# Notebook: a minibinder on the YDG domain-containing protein from Hymenobacter

The surface covered here is mostly β-strand, with loops at its edges and a small helical contribution. It mixes greasy patches, an exposed tryptophan and a scattering of charged side chains of both signs. It belongs to the YDG domain-containing protein from Hymenobacter, and the binder is a minibinder of 86 residues.

Target sequence: MAKQPATFGAVAGFQEGYEFLNRLELSASGVHRPTRAGIGARSGLGAESIVLAEGYEDDVDLGHVILYTGQGGRSSTSGQQVADQTLTGANLELARNCTTGLPVRVVRRIQQAGGHFFYRYDGLYRTTAYWQETGKSGFSIWRFKLERMPLTEGAPNSAADI

Starting binder sequence: MSREEREELERAVREAYRRASRGEREGEVETPSGIFRYTLLPVNKSPDLPASARFFNLTAPGGSTYWIEALVEGDEARVRMAILLR

Backbone model:
């Protein structure tokens, strides 16, 4: 599994709007390979994908623009930030996308009634900025601004007719 | 946000930019509505963003804190995006 090549951009067969029942199905598709981590990073190459699951208190999701919180320092029980983040590991890889311009697949966890949820692939975004700042709980966080790519530049659906 | 709030926020950003250009990376700006506090953010931006883009955290007199993307030209600044953080 660790030997699969990096995939940046659309994954064949999985168009924007595709719904996954759980993280295992999502992982098997290749749209977001980690079964638990929120950033699908490829060391030295960048991040292929992220999941927005309302886990980090500092996340801001406006739809076509996301201020995504890096990994690290999050309490597993409360979601509260309890330690500083560093620009290492997956955070460094997501920062690489800002320099390279390589697209990031964005998946959202969609909450439904009764405690049910699913994961929806919401297309390609670019990392357009990243920076360090103080989060809601007073710890240093890394923020990544992601902007949705126009359909003609990265939409897999336009290629599906080939 | 209201039209008045946006206009006051843009006024504060223009003054914050002027102060930041003089080396005051953080500070306070007085407006008719009260005191705004700002911090110029050392943002790493992609080549796809304008070279003129500047970024601030801006806390309004009521305590709301915004992430601001401004486009600057000379000593003028225009708010492109204001995102409520808290």
């Amino acid at each position: 599994m660790a030997k699969q090549p990096a995939t940046f951009g659309a994954v064949a067969g999985f168009q924007e709007g595709y719904e996954f029942l759980n993280r295992l199905e999502l992982s098997a598709s290749g749209v977001h390979r980690p079964t638990r981590a929120g950033i699908g990073a490829r060391s030295g190459l960048g991040a292929e994908s992220i999941v927005l699951a309302e886990g980090y208190e500092d996340d801001v999701d406006l739809g076509h623009v996301i201020l995504y919180t890096g990994q690290g320092g999050r309490s597993s029980t409360s979601g509260q930030q309890v330690a500083d983040q560093t620009l290492t590991g997956a955070n460094l890889e997501l920062a690489r996308n800002c320099t390279t311009g390589l697209p990031v697949r964005v998946v959202r966890r969609i909450q439904q009634a009764g405690g049910h949820f699913f994961y929806r692939y919401d297309g390609l975004y670019r990392t357009t900025a990243y920076w360090q700042e103080t989060g809601k709980s007073g710890f240093s966080i890394w923020r990544f601004k992601l902007e949705r790519m126009p359909l003609t530049e990265g939409a897999p659906n336009s290629a599906a007719d080939i | 946000m209201s039209r008045e709030e946006r206009e006051e926020l843009e006024r504060a950003v223009r003054e914050a930019y002027r102060r930041a250009s003089r080396g005051e990376r953080e500070g306070e700006v007085e407006t008719p509505s009260g005191i705004f506090r700002y911090t110029l953010l050392p943002v790493n931006k992609s080549p796809d963003l304008p070279a003129s883009a500047r970024f601030f955290n801006l806390t309004a007199p009521g305590g709301s804190t915004y992430w601001i993307e401004a486009l600057v030209e000379g000593d003028e600044a225009r708010v492109r995006m204001a995102i409520l953080l808290r």

Every structure and every verdict below is computed; no experiment stands behind any of them.

On the target, V65, L67, R126, T128, A129, Y130, W131, R143, K145 and E147 lie in strands, C98 and T99 in a helix, and V60, L62 and K136 in loops. The starting binder meets them with two regions. One is a long loop: L41 and V43 rest against W131, N44 bonds to the backbone of Y130, S46 pairs backbone to backbone with T128, D48 forms a salt bridge with R126, and L49 lies on T128. The other is a pair of strands carrying W67, E69, M81 and I83, followed by a tail ending in R86.

Each round edits the reference, meaning the best design so far.

## Round 1: V43L/S46Y

Following V43L/S46Y, predicted binding to the target is greatly reduced, and the reference stays. In the reference, the loop residue V43 touches A129 and W131, while S46 sits against C98 and T128 and shares a backbone hydrogen bond with T128. The model gives no trustworthy placement for the edited side chains, so their new contacts cannot be read. Tyrosine is far bulkier than serine and may crowd this spot, but the two edits are not separated.

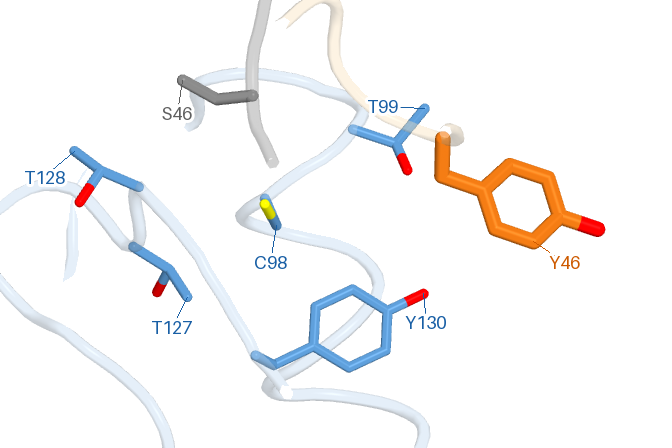
S46Y, with the variant laid onto the earlier design's pose: old side chain gray, new one orange, and target residues C98, T99, T127, T128 and Y130 blue. The close-ups each come from a single predicted structure, whose polar contacts are dashed; the discussion ignores those that don't recur across predictions.

## Round 2: E69V

If E69V is introduced into the reference, the predicted verdict for binding is a large impairment, so the edit is dropped. E69 sits on a binder strand and forms a salt bridge with the target's K145. Valine has no charge and cannot form that bridge, which probably accounts for at least part of the loss. The variant's own pose is too uncertain to show more.

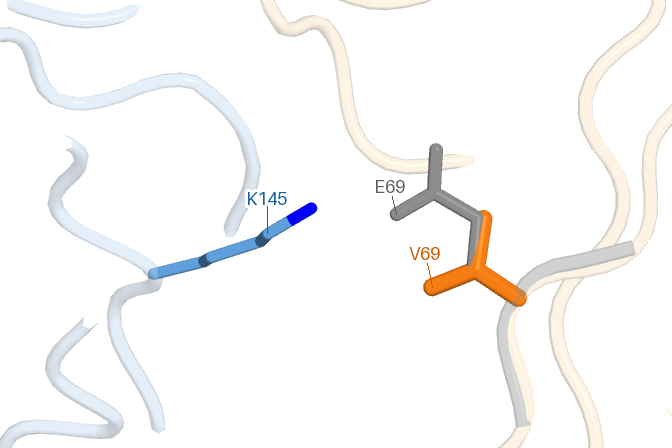
E69V beside target residue K145, with the variant laid onto the earlier design's pose.

## Round 3: L41I

Introduced into the reference, L41I produces a predicted loss in binding, plain rather than drastic, and is not kept. L41 is a loop residue lying against the target's W131. Isoleucine is just as greasy and of the same size, so the known contacts do not explain the drop, and the variant's interface is not modelled reliably enough to help.

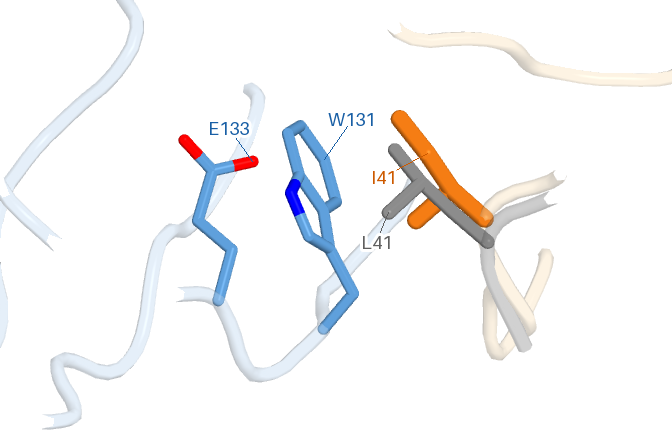
L41I, shown with target residues W131 and E133.

## Round 4: L41F

The consequence of L41F for complex formation is, by prediction, again a plain loss, and the reference stands. The edit puts an aromatic ring where L41 meets W131. One aromatic side chain near another can be favorable, but here any such benefit does not show in the prediction. Phenylalanine's extra bulk may be poorly accommodated; without a dependable pose, that remains a guess.

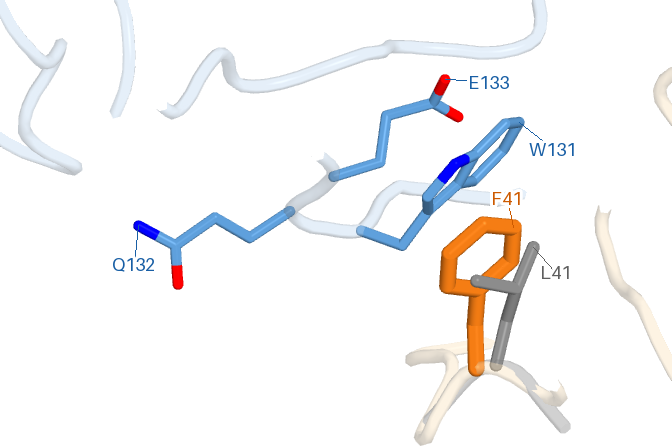
L41F, shown with target residues W131, Q132 and E133.

## Round 5: W67V

The predicted outcome of W67V is a much more stable complex with the target, and the edit is carried forward into a new reference. W67, on a binder strand, covers the target's L67, W131 and K145. The smaller V67 keeps L67 and W131 but gives up K145. Nearby, binder R80 gains a salt bridge with E147, while E69 now lies near that same acid, a like-charge approach. A compact greasy side chain seems to be enough against L67 and W131, and the new salt bridge may add to the gain.

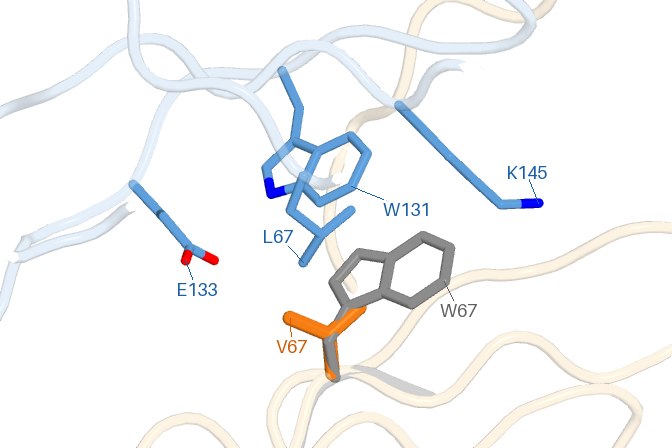
W67V, shown with target residues L67, W131, E133 and K145.

## Round 6: L49I/E69V

It is through L49I/E69V that the binder is modified this time, and its predicted affinity for the target falls sharply; the reference is unchanged. L49 lies on T128 from the binder's loop, and E69 still holds its salt bridge with K145. E69V alone also fared far worse, in the earlier background, so losing the acid probably matters here too. What L49I contributes cannot be told, since neither new side chain is placed with confidence.

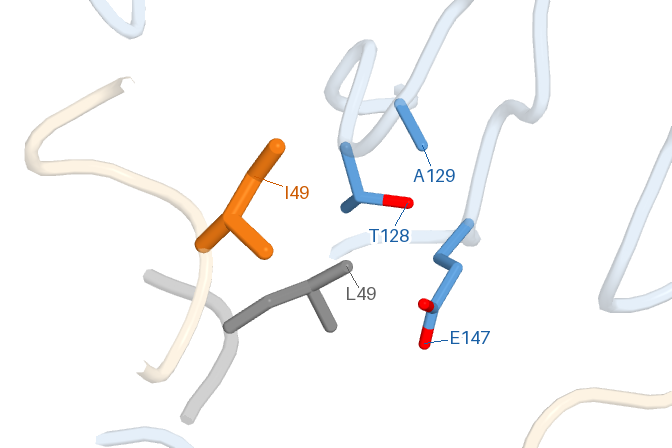
L49I, with the variant laid onto the earlier design's pose, near target residues T128, A129 and E147.

## Round 7: M81E/L85T

Following M81E/L85T, predicted binding to the target is enhanced, a plain gain, and both edits enter the reference. M81, on a strand, rests on the target's V65; E81 instead forms a salt bridge with K145, though E147 is also close. In the tail, L85 makes only marginal contact with several target residues, whereas T85 settles against R143. The new opposite-charge pairing with K145 is a likely contributor, but the edits arrive together and neither can be given the credit.

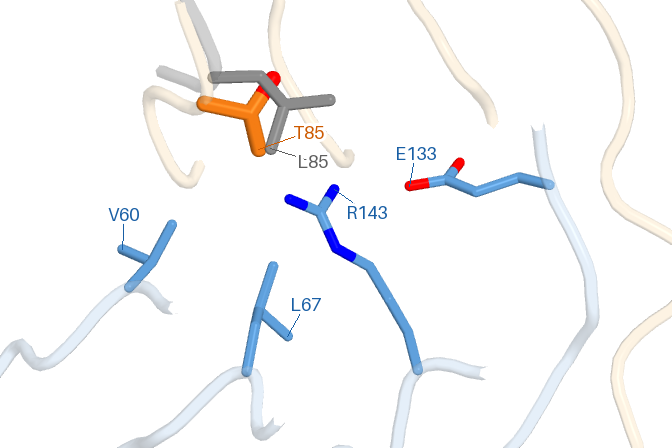
L85T, shown with target residues V60, L67, E133 and R143.

## Round 8: N44W/E81N

If N44W/E81N is introduced, the predicted verdict is a large impairment, and the reference stays. N44 bonds to Y130 through its own backbone and also through its side chain. W44 keeps the backbone pairing and still lies against Y130, but the side-chain bond is gone. N81 merely grazes K145, where E81 had a salt bridge. Elsewhere F55 gains W131, while N57 loses a hydrogen bond to E133 and T85 loses R143. Losing polar and charged partners at both positions fits the result, without showing which edit costs more.

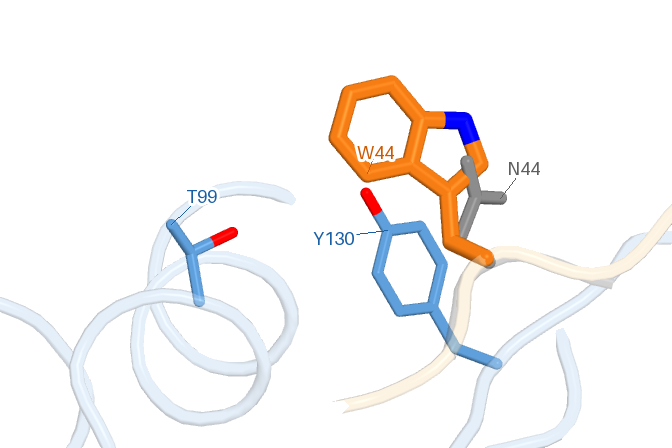
N44W, shown with target residues T99 and Y130.

## Round 9: L49D/V67R

Introduced into the reference, L49D/V67R produces a large predicted loss in binding and goes no further. D49 has only slight contact with T128, where L49 sits snugly. R67 keeps W131 but loses the target's L67 and brings its positive charge near K145. Contacts also vanish further off, including the D48 salt bridge with R126. Like charges repel, so R67 is a plausible part of the problem, though L49D may share in it.

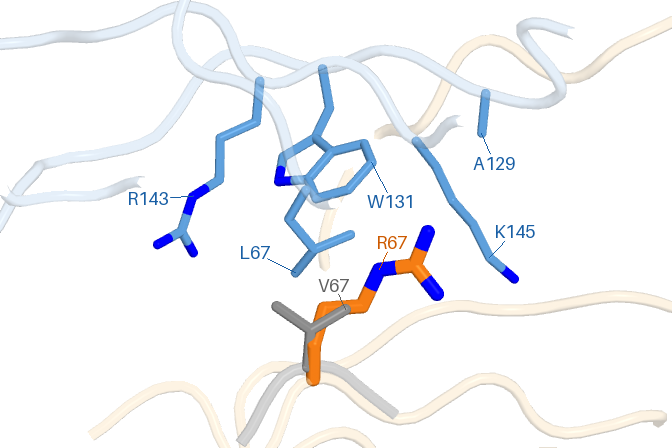
V67R, shown with target residues L67, A129, W131, R143 and K145.

## Round 10: L49K

The consequence of L49K for complex formation is, by prediction, no real difference, and the reference is kept. K49 still lies on T128 and adds a salt bridge with E147, but it also comes near K145, a like charge. P47 gains contact with T99, while F55 loses K145 and N57 loses its hydrogen bond to E133. The gains and losses may roughly cancel.

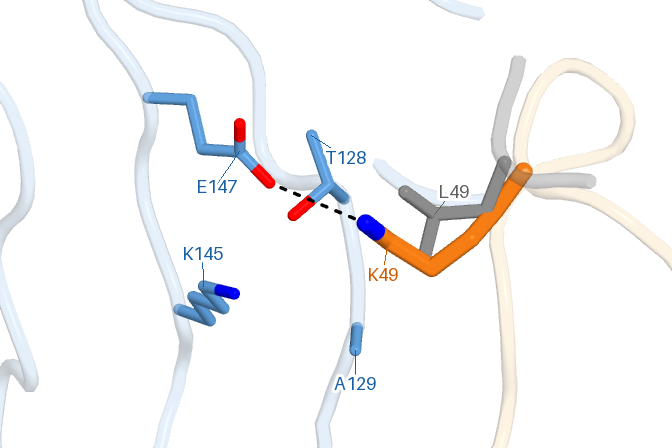
L49K, shown with target residues T128, A129, K145 and E147.

## Round 11: P42E/L49K

The predicted outcome of P42E/L49K is a more stable complex with the target, a plain gain, and both edits join the reference. K49 makes the same contacts as in the previous round: T128, the salt bridge with E147, and the nearness to K145. E42 hardly meets the target, just grazing Y130 and W131, much as P42 grazed W131. V43 regains A129, and F55 loses K145. Since L49K alone changed little, P42E appears to matter in this pairing, but its contacts do not show how, and it is not tested alone.

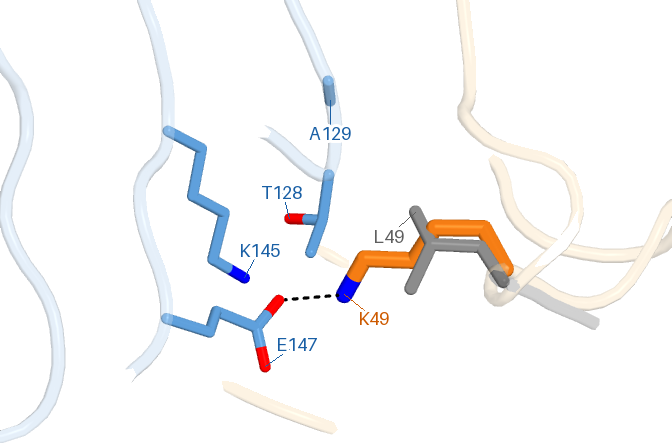
L49K, from the variant that also carries P42E, shown with target residues T128, A129, K145 and E147.

## Round 12: L41F/K49Q

It is through L41F/K49Q that the binder is modified, and its predicted affinity for the target falls, plainly but not drastically. The reference remains. F41 still rests on W131. Q49 stays on T128 but, being uncharged, gives up the salt bridge with E147. The E81 salt bridge with K145 and the N57 hydrogen bond to E133 disappear as well. Fewer charge pairings may explain the drop; L41F alone also did worse in the starting background, so the two edits cannot be untangled.

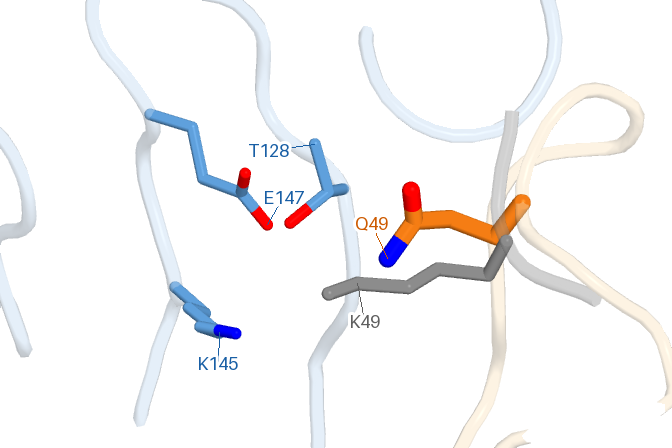
K49Q, shown with target residues T128, K145 and E147.

## Round 13: E69K

Following E69K, predicted binding to the target is greatly reduced, and the edit is discarded. The salt bridge between E69 and K145 becomes a meeting of two positive charges. K69 does remove the like-charge approach to E147, but that brings no visible benefit. F55 also loses A129. Repulsion in place of attraction at K145 is the likeliest reason.

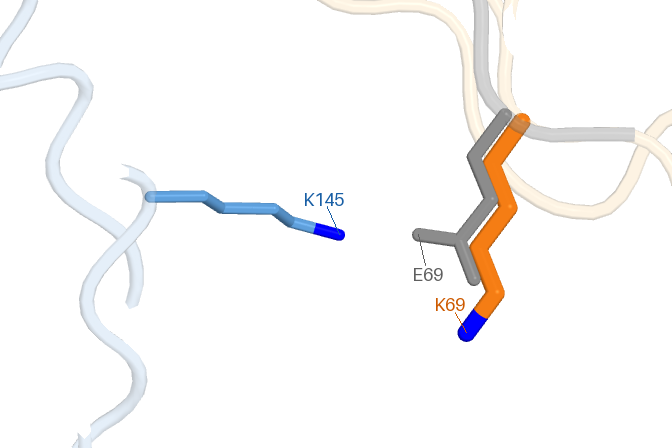
E69K, shown with target residue K145.

## Round 14: R86E

If R86E is introduced, the predicted verdict for binding is essentially no change, and the reference stays. R86, at the very end of the binder, lies against K136; E86 only brushes it, and T85 loses R143. An acid near a lysine could be attractive, but no salt bridge appears in the model. This end of the chain seems to tolerate either charge.

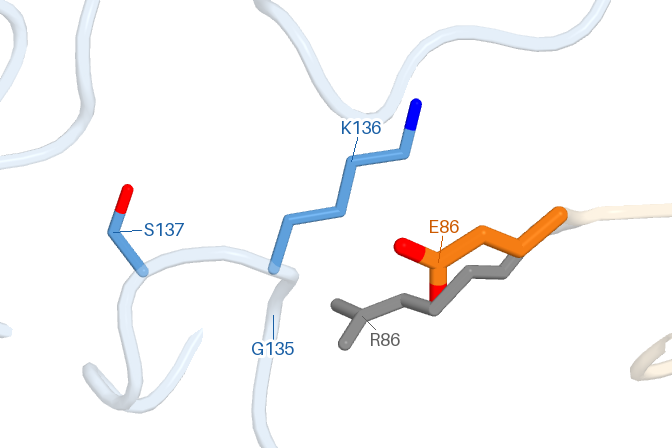
R86E, shown with target residues G135, K136 and S137.

## Round 15: L41K/I83Q

Introduced into the reference, L41K/I83Q produces a large predicted loss in binding and is not kept. K41 still touches W131 and even gains a salt bridge with E133. I83, a strand residue, covers the target's L62 and L67; Q83 keeps only L62. V43, N57 and T85 each lose a contact too. Polar glutamine suits a greasy patch poorly, a likely part of the loss, but L41K is not tested separately.

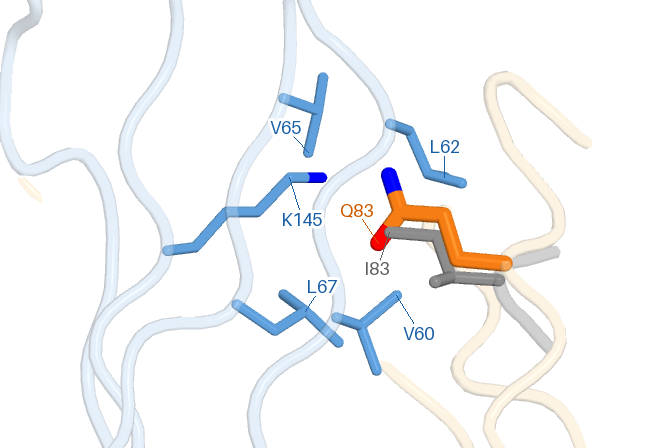
I83Q, shown with target residues V60, L62, V65, L67 and K145.

## Round 16: P47S/V67I

The consequence of P47S/V67I for complex formation is, by prediction, no clear difference, so the reference is retained. I67 holds the same two partners as V67, the target's L67 and W131. S47 just grazes C98, where P47 grazed both C98 and T99. T85 and R86 lose their contacts with R143 and K136. Isoleucine is only slightly larger than valine and equally greasy, which fits the flat result.

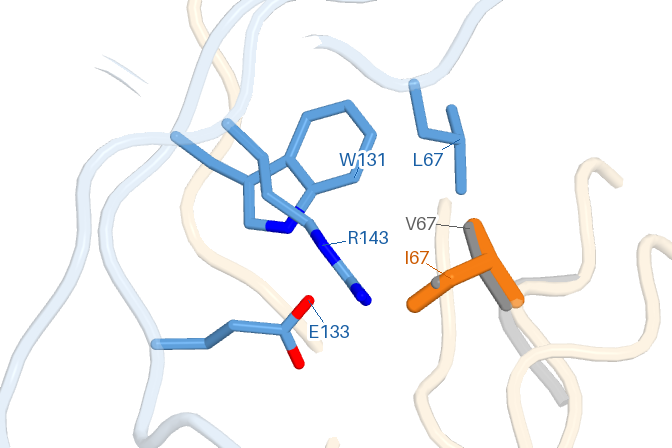
V67I, shown with target residues L67, W131, E133 and R143.

## The design that stands

The best design overall is the reference from round 11: the starting binder with P42E, L49K, W67V, M81E and L85T. It is predicted to bind far better than the start.

Final binder sequence: MSREEREELERAVREAYRRASRGEREGEVETPSGIFRYTLLEVNKSPDKPASARFFNLTAPGGSTYVIEALVEGDEARVREAILTR

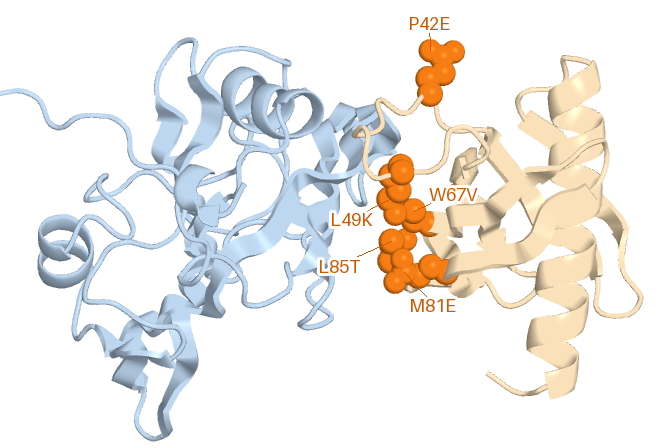
The whole final complex, target pale blue and binder pale orange, with side chains that differ from the start as orange spheres.

## What this target wants from a binder

The predictions favor a greasy core with charges matched around it. Position 67 wants a compact aliphatic side chain against the target's L67 and W131: valine far outdoes tryptophan, isoleucine looks equivalent, and arginine fares badly in company with L49D. Position 83 probably wants a greasy residue too, and position 41 favors leucine over isoleucine or phenylalanine.

The clearest charge lesson is at position 69, which needs an acid facing K145; valine and lysine both cost a great deal. An acid at 81 probably helps in the same way, though its edits always came with others. Lysine at 49 can reach E147, but its benefit appears only alongside P42E.

In the loop, keeping N44 and S46 is the cautious choice, since their large aromatic replacements fail only in combination with other edits. The tail at 86 seems forgiving. What to avoid is a positive charge at 69, and probably at 67, where K145 is close, and probably polar side chains over the greasy patch formed by L62 and L67.